# Mutating a minibinder against a bacterial plasmid stabilization protein

The surface that this binder covers on its target, a bacterial plasmid stabilization protein, is largely helical. Nonpolar side chains form a patch there, with charged residues around them. The 72-residue minibinder lays its first and third helices against this surface.

Target sequence: MGVVRKREAARRDLVAHFVYLAEEAGLDTADGFLKSAESTFTDLSLQPYSGTLVVSSLPELQGIRRWRVRDFENWLIFYLPTQNGVSIIRVLHATQDWWSLLSVTD

Starting binder: MSKPKAIDMLNRFHDYLIEDVNGVLELDEKTKEKLRKSYEVALEAILDGSPLFEKKVIEHFRLILDVFQASR

The two are predicted to dock like this:
């Protein structure tokens, strides 16, 4: 059984994306996004190294990986594997400047 | 969206978002009253069967998010 922990910033990201989707596509679509995101977090908690490794200049983000939200492919999950599962760091839209937000070095 | 699902969603996110905001921020009374009125409008729209109930629910969630973001 994998443990999913969401950092405060990731929880805030999810709320912001929920509101955006509710406004643009309706409450049912927004609810679908949250359900897909949570399902994806659970899958990652069982296979924490499935995501693509991302190099960050922030020491606290070493080993950070990214994965797409199921059925909402423009949303990216940024997470760290943990001993018992995953720590969800951020959930960001692919068009956001996530490079700067995560201090990613190309 | 069904009305029971809409009520559940409204209450769950209202409680979650308001508690998170209050845990981080001291909200002034004007802002608290605006949030309370917005919640009541959304709930009444659901209960009355207004064709605009989804819009009112979404507006409430937007208001909460705007309050939180303005404080950062």
């Amino acid at each position: 059984m994998g443990v999913v922990r969401k950092r405060e910033a990731a929880r805030r990201d999810l709320v912001a994306h929920f509101v955006y989707l509710a406004e643009e596509a309706g409450l049912d679509t927004a609810d679908g996004f949250l359900k897909s995101a949570e399902s994806t977090f659970t899958d990652l908690s069982l296979q924490p190294y499935s995501g693509t490794l991302v190099v960050s200049s922030l020491p606290e983000l070493q080993g950070i990986r990214r994965w797409r939200v199921r059925d909402f492919e423009n949303w990216l999950i940024f997470y760290l594997p943990t001993q018992n599962g995953v720590s969800i760091i951020r959930v960001l839209h692919a068009t956001q400047d996530w490079w700067s937000l995560l201090s990613v070095t190309d | 969206m069904s009305k029971p699902k809409a009520i559940d969603m409204l209450n769950r996110f209202h409680d979650y978002l308001i508690e998170d905001v209050n845990g981080v921020l001291e909200l002034d009374e004007k802002t608290k009253e605006k949030l309370r009125k917005s919640y009541e409008v959304a709930l009444e729209a659901i209960l009355d069967g207004s064709p605009l109930f989804e819009k009112k629910v979404i507006e409430h969630f937007r208001l909460i998010l705007d309050v939180f973001q303005a404080s950062r």

All structures and binding effects described here are computed rather than measured. Each trial makes one mutation in the template, meaning the best design so far, and is judged against it.

## 1. What happens when binder Glu54 becomes Ile?

Glu54 to Ile is predicted to impair binding and is not kept. Both side chains reach from helix 3 to target Leu27, so the more hydrophobic residue finds no new partner. The contacts leave the setback unexplained.

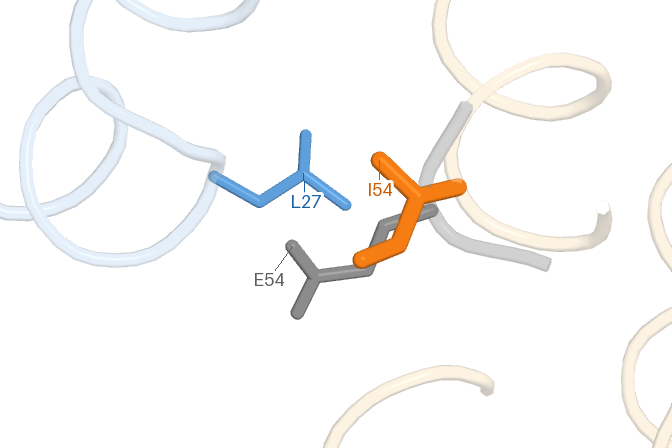
Glu54 to Ile beside target Leu27, with the old side chain gray, the new one orange and the target residue blue. Throughout, dashed lines are the polar contacts of just the one model drawn; only those that persist from model to model count as bonds in the text.

## 2. How does Tyr compare with Ile at binder position 58?

Ile58 to Tyr comes out behind in the prediction. The isoleucine nestles against target Ala22, Glu23 and Leu27, whereas tyrosine touches only Glu23, to which it also hydrogen-bonds. Binder Arg62 loses contact with target Val19 as well. Helix 1 gains polar links to target Arg11 and Glu38, but these apparently cannot repay the lost nonpolar packing.

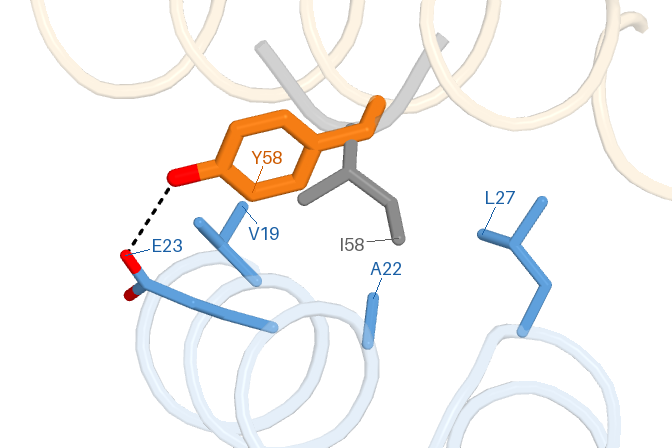
Ile58 to Tyr, with target Val19, Ala22, Glu23 and Leu27.

## 3. What does Phe do in place of binder Val57?

Val57 to Phe is predicted to impair binding severely. Valine rests against target Leu27, and the mutant cannot be placed reliably on the target. A plausible reading is that the ring is too bulky for the space.

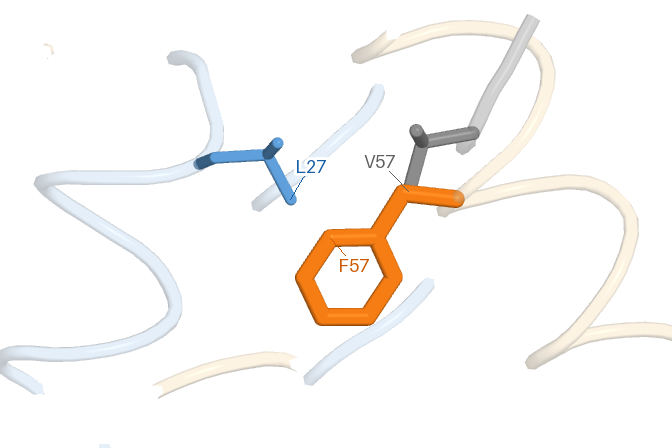
Val57 to Phe, with target Leu27.

## 4. What if binder Phe13 becomes Val?

Phe13 to Val comes out ahead in the prediction and enters the template. The ring on helix 1 touches target Phe18 and Leu34, while valine reaches only Phe18. Binder Tyr16 gains packing and a hydrogen bond with target Glu38, although binder Met1 and Lys5 lose their contacts around target Leu27 and Asp28. The smaller side chain may let the helix settle more comfortably.

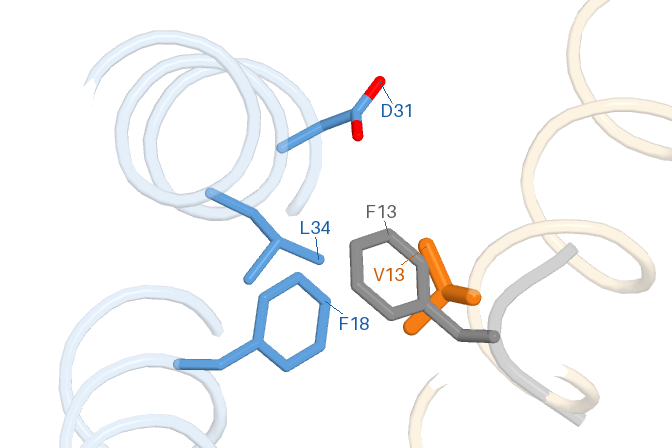
Phe13 to Val, with the old binder laid onto the new pose beside target Phe18, Asp31 and Leu34.

## 5. How does Pro fare in place of binder Arg62?

Arg62 to Pro falls far behind in the prediction. Arginine offers a salt bridge to target Glu23, and with proline no dependable bound arrangement emerges. Proline lacks both the charge and a backbone amide hydrogen, so it probably also distorts helix 3.

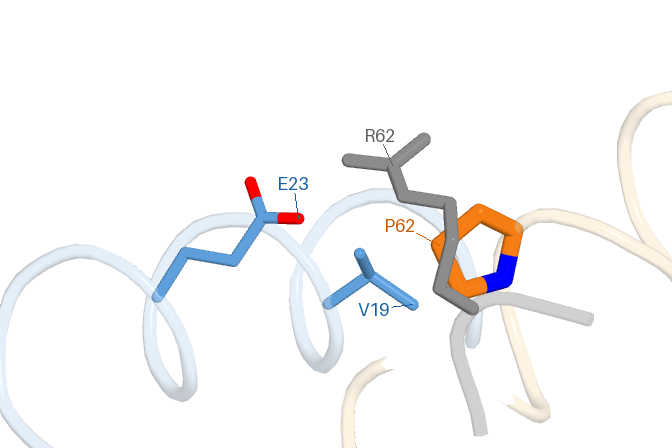
Arg62 to Pro, with target Val19 and Glu23.

## 6. What follows from changing binder Arg72 to Gln?

Arg72 to Gln leaves predicted binding about the same, so the template stands. This terminal arginine forms a salt bridge with target Glu8 but lies near the similarly charged target Arg12. Glutamine simply touches Arg12. Losing an attraction and a repulsion together may cancel out.

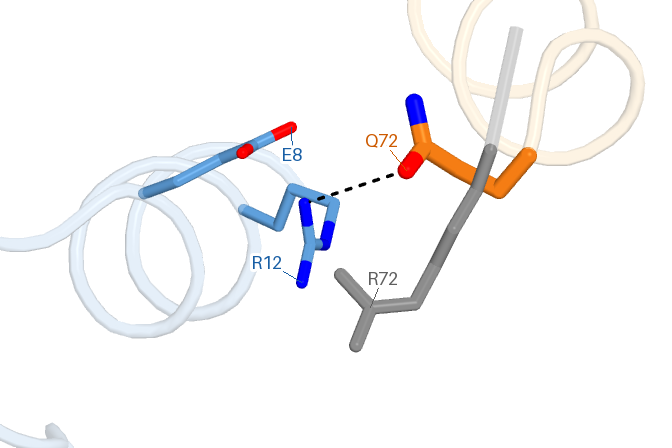
Arg72 to Gln, with target Glu8 and Arg12.

## 7. What is the effect of Asp in place of binder Asn22?

Asn22 to Asp is predicted to impair binding. Neither residue makes lasting contact with the target, so the interface offers no direct explanation. The added charge might be unfavorable within helix 1.

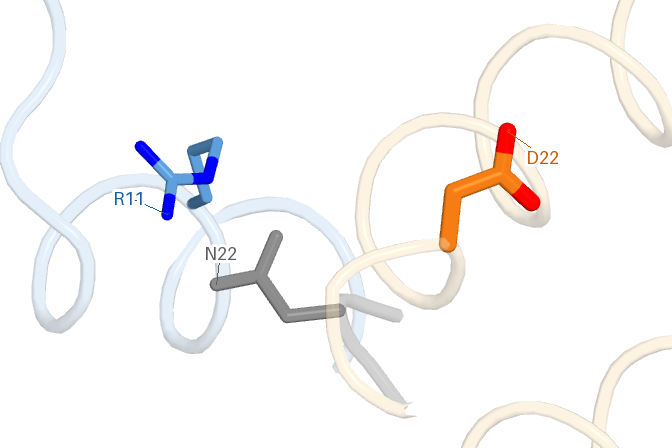
Asn22 to Asp, with target Arg11.

## 8. How does Leu compare with Ile at binder position 58?

The prediction puts Ile58 to Leu behind the template. Leucine keeps target Ala22 and Glu23 but misses Leu27, and binder Glu54 loses its hydrogen bond to the Leu27 backbone. Binder Val13 does gain target Leu34. Since both leucine and tyrosine give up Leu27, isoleucine's particular shape seems to matter.

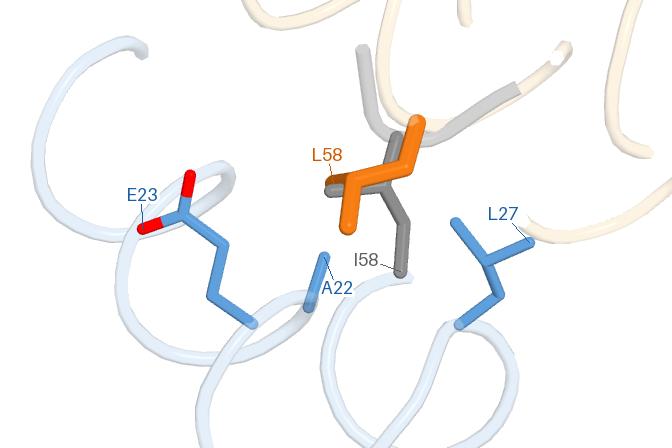
Ile58 to Leu, with target Ala22, Glu23 and Leu27.

## 9. What happens when binder Phe61 becomes Leu?

Phe61 to Leu is predicted to impair binding greatly. The ring spans target Phe18 and Leu27, while leucine reaches only Phe18. Hydrogen bonds from binder Tyr16 to target Lys6 and from binder Glu54 to the target Leu27 backbone also disappear. Extra packing by binder Met1 and Met9 seems a poor substitute for an aromatic ring across the nonpolar patch.

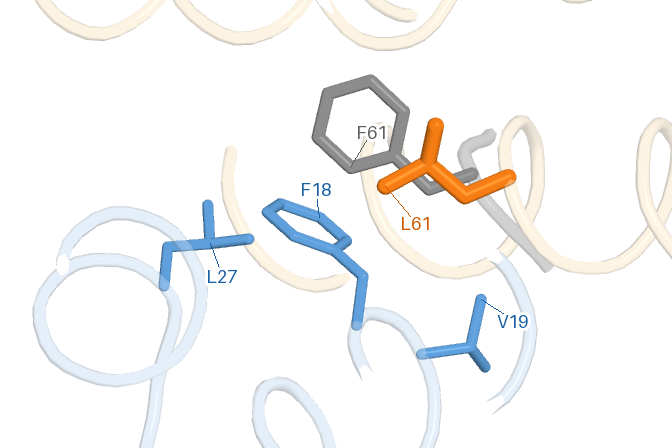
Phe61 to Leu, with target Phe18, Val19 and Leu27.

## 10. What does Lys do in place of binder Leu65?

Leu65 to Lys comes out far ahead in the prediction and is carried forward. Both residues lie against target Val15, Ala16 and Val19. Elsewhere, binder Val13 gains target Leu34, and binder Gln69 hydrogen-bonds to the target Arg12 backbone. Lysine's long carbon chain may preserve the packing while its charged tip reaches water, though these modest changes do not fully explain so large a gain.

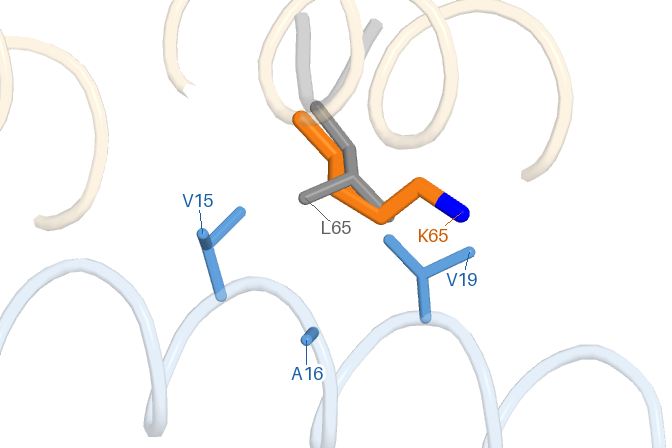
Leu65 to Lys, with target Val15, Ala16 and Val19.

## 11. What if binder Phe68 becomes Ile?

Phe68 to Ile is predicted to impair binding. Isoleucine retains contact with target Arg12 and Val15, including a backbone hydrogen bond to Arg12, but no longer reaches Arg11. Binder Asp20 also loses its salt bridge to target Lys6, and binder Val24 parts from target Glu8. The broad ring probably covers this end of the site better.

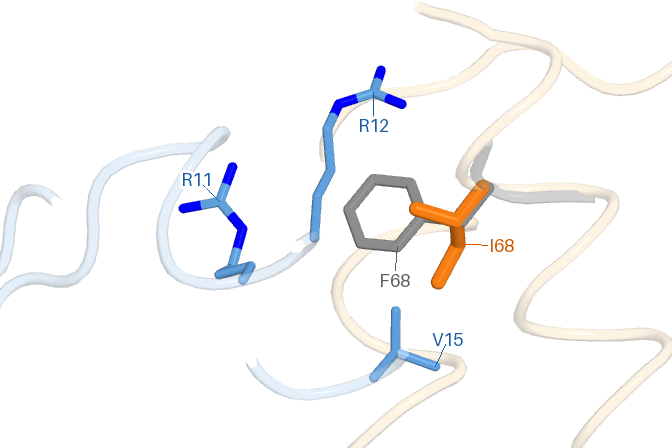
Phe68 to Ile, with target Arg11, Arg12 and Val15.

## 12. How does Gln at binder position 72 fare in the current template?

Arg72 to Gln comes out level in the prediction and is not adopted. Glutamine replaces a close approach of like charges with simple packing against target Arg12. That repulsion may cost little at a mobile chain end.

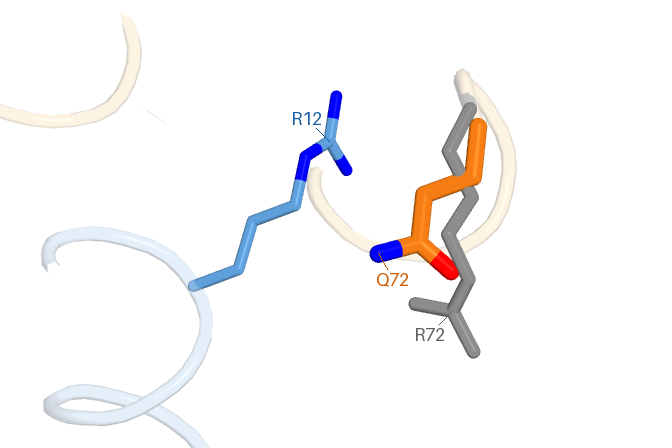
Arg72 to Gln, with target Arg12.

## 13. What follows from changing binder Gln69 to Met?

With Gln69 to Met, predicted binding is essentially unchanged, and the template keeps glutamine. A hydrogen bond to the target Arg12 backbone gives way to packing against the same residue, apparently an even trade.

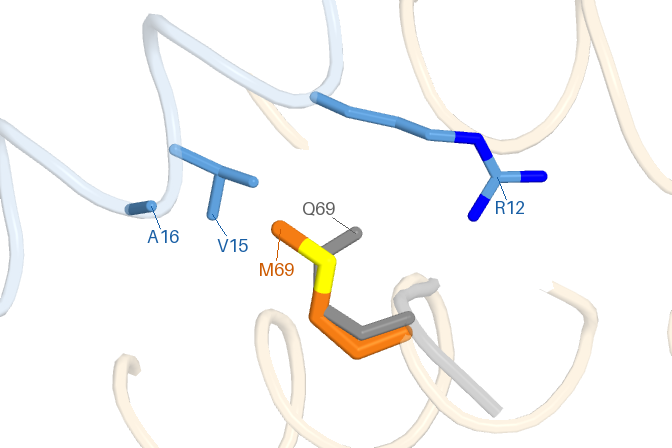
Gln69 to Met, with target Arg12, Val15 and Ala16.

## 14. What is the effect of Gln in place of binder Asp20?

Asp20 to Gln is predicted to improve binding and joins the template. Salt bridges to target Lys6 and Arg11 become hydrogen bonds, and the longer side chain touches target Val15 as well as Arg11. Along helix 1, Leu17 gains target Phe18 and Val24 gains target Arg11. This added packing may outweigh the loss of hydrogen bonds from binder Tyr16 and Gln69, and of binder Val13's contact with target Leu34.

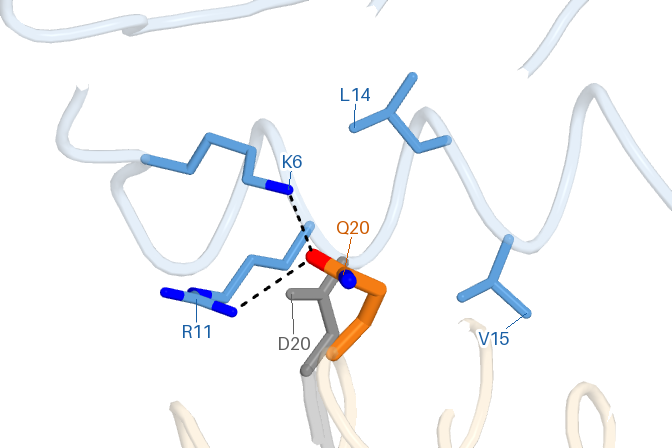
Asp20 to Gln, with target Lys6, Arg11, Leu14 and Val15.

## 15. How does Asn compare with Arg at binder position 72?

Arg72 to Asn roughly ties with the template in the prediction and is not kept. Asparagine still touches target Arg12, without the charge repulsion. As with glutamine, removing this charge seems to matter little.

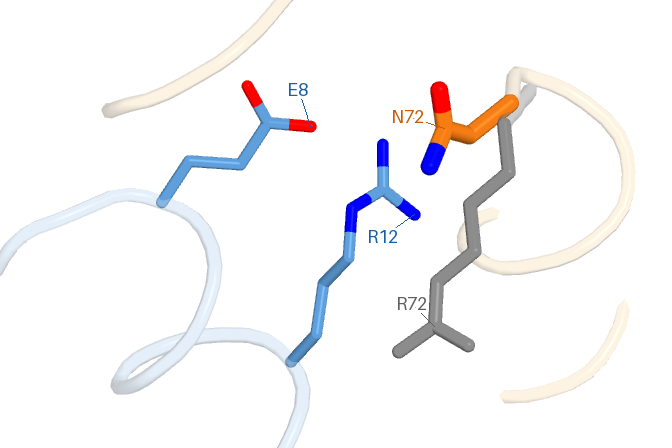
Arg72 to Asn, with target Glu8 and Arg12.

## 16. What happens when binder Ser71 becomes Leu?

Ser71 to Leu makes no appreciable difference to predicted binding, so serine stays. Serine hydrogen-bonds to target Arg12, and with leucine a backbone hydrogen bond links the pair, which may make the side chain unimportant.

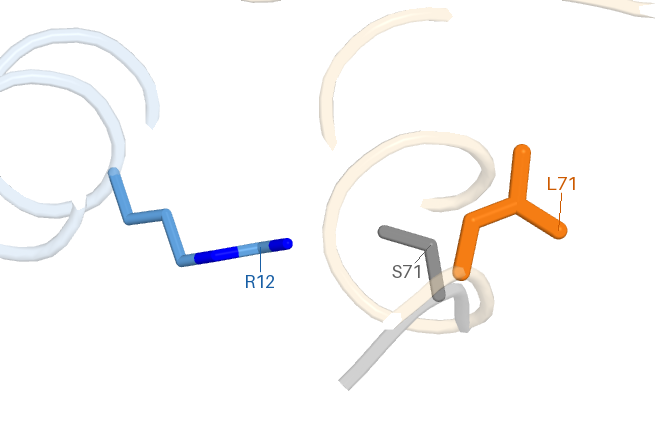
Ser71 to Leu, with target Arg12.

## What this target wants from a binder

The best design carries Phe13 to Val, Leu65 to Lys and Asp20 to Gln. It comes out far ahead of the start in the prediction, with a confidently modelled interface.

Final binder: MSKPKAIDMLNRVHDYLIEQVNGVLELDEKTKEKLRKSYEVALEAILDGSPLFEKKVIEHFRLIKDVFQASR

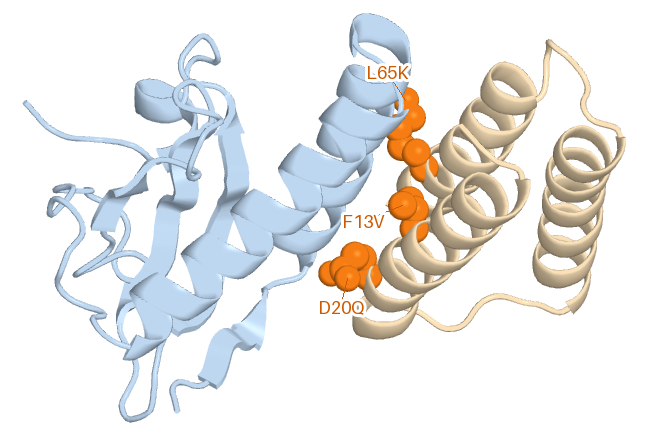
The final complex, with the target pale blue, the binder pale orange and side chains that differ from the start as orange spheres.

The predictions favor closely fitted nonpolar side chains on binder helix 3: Val57, Ile58 and Phe61 around target Leu27, with the Phe61 ring extending to target Phe18. Beside them, Glu is preferred to Ile at binder position 54. Further along, they favor Lys65 across target Val15, Ala16 and Val19, and aromatic Phe68 against target Arg11, Arg12 and Val15.

On binder helix 1, they favor a small nonpolar Val13 against target Phe18 and a neutral, polar Gln20 that combines packing with hydrogen bonds to target Lys6 and Arg11. Binder positions 69, 71 and 72 tolerate the substitutions tried.

The predictions disfavor a bulky ring at binder position 57, proline at 62, aspartate at 22, smaller aliphatic replacements for the rings at 61 and 68, and changes at 58 that give up target Leu27.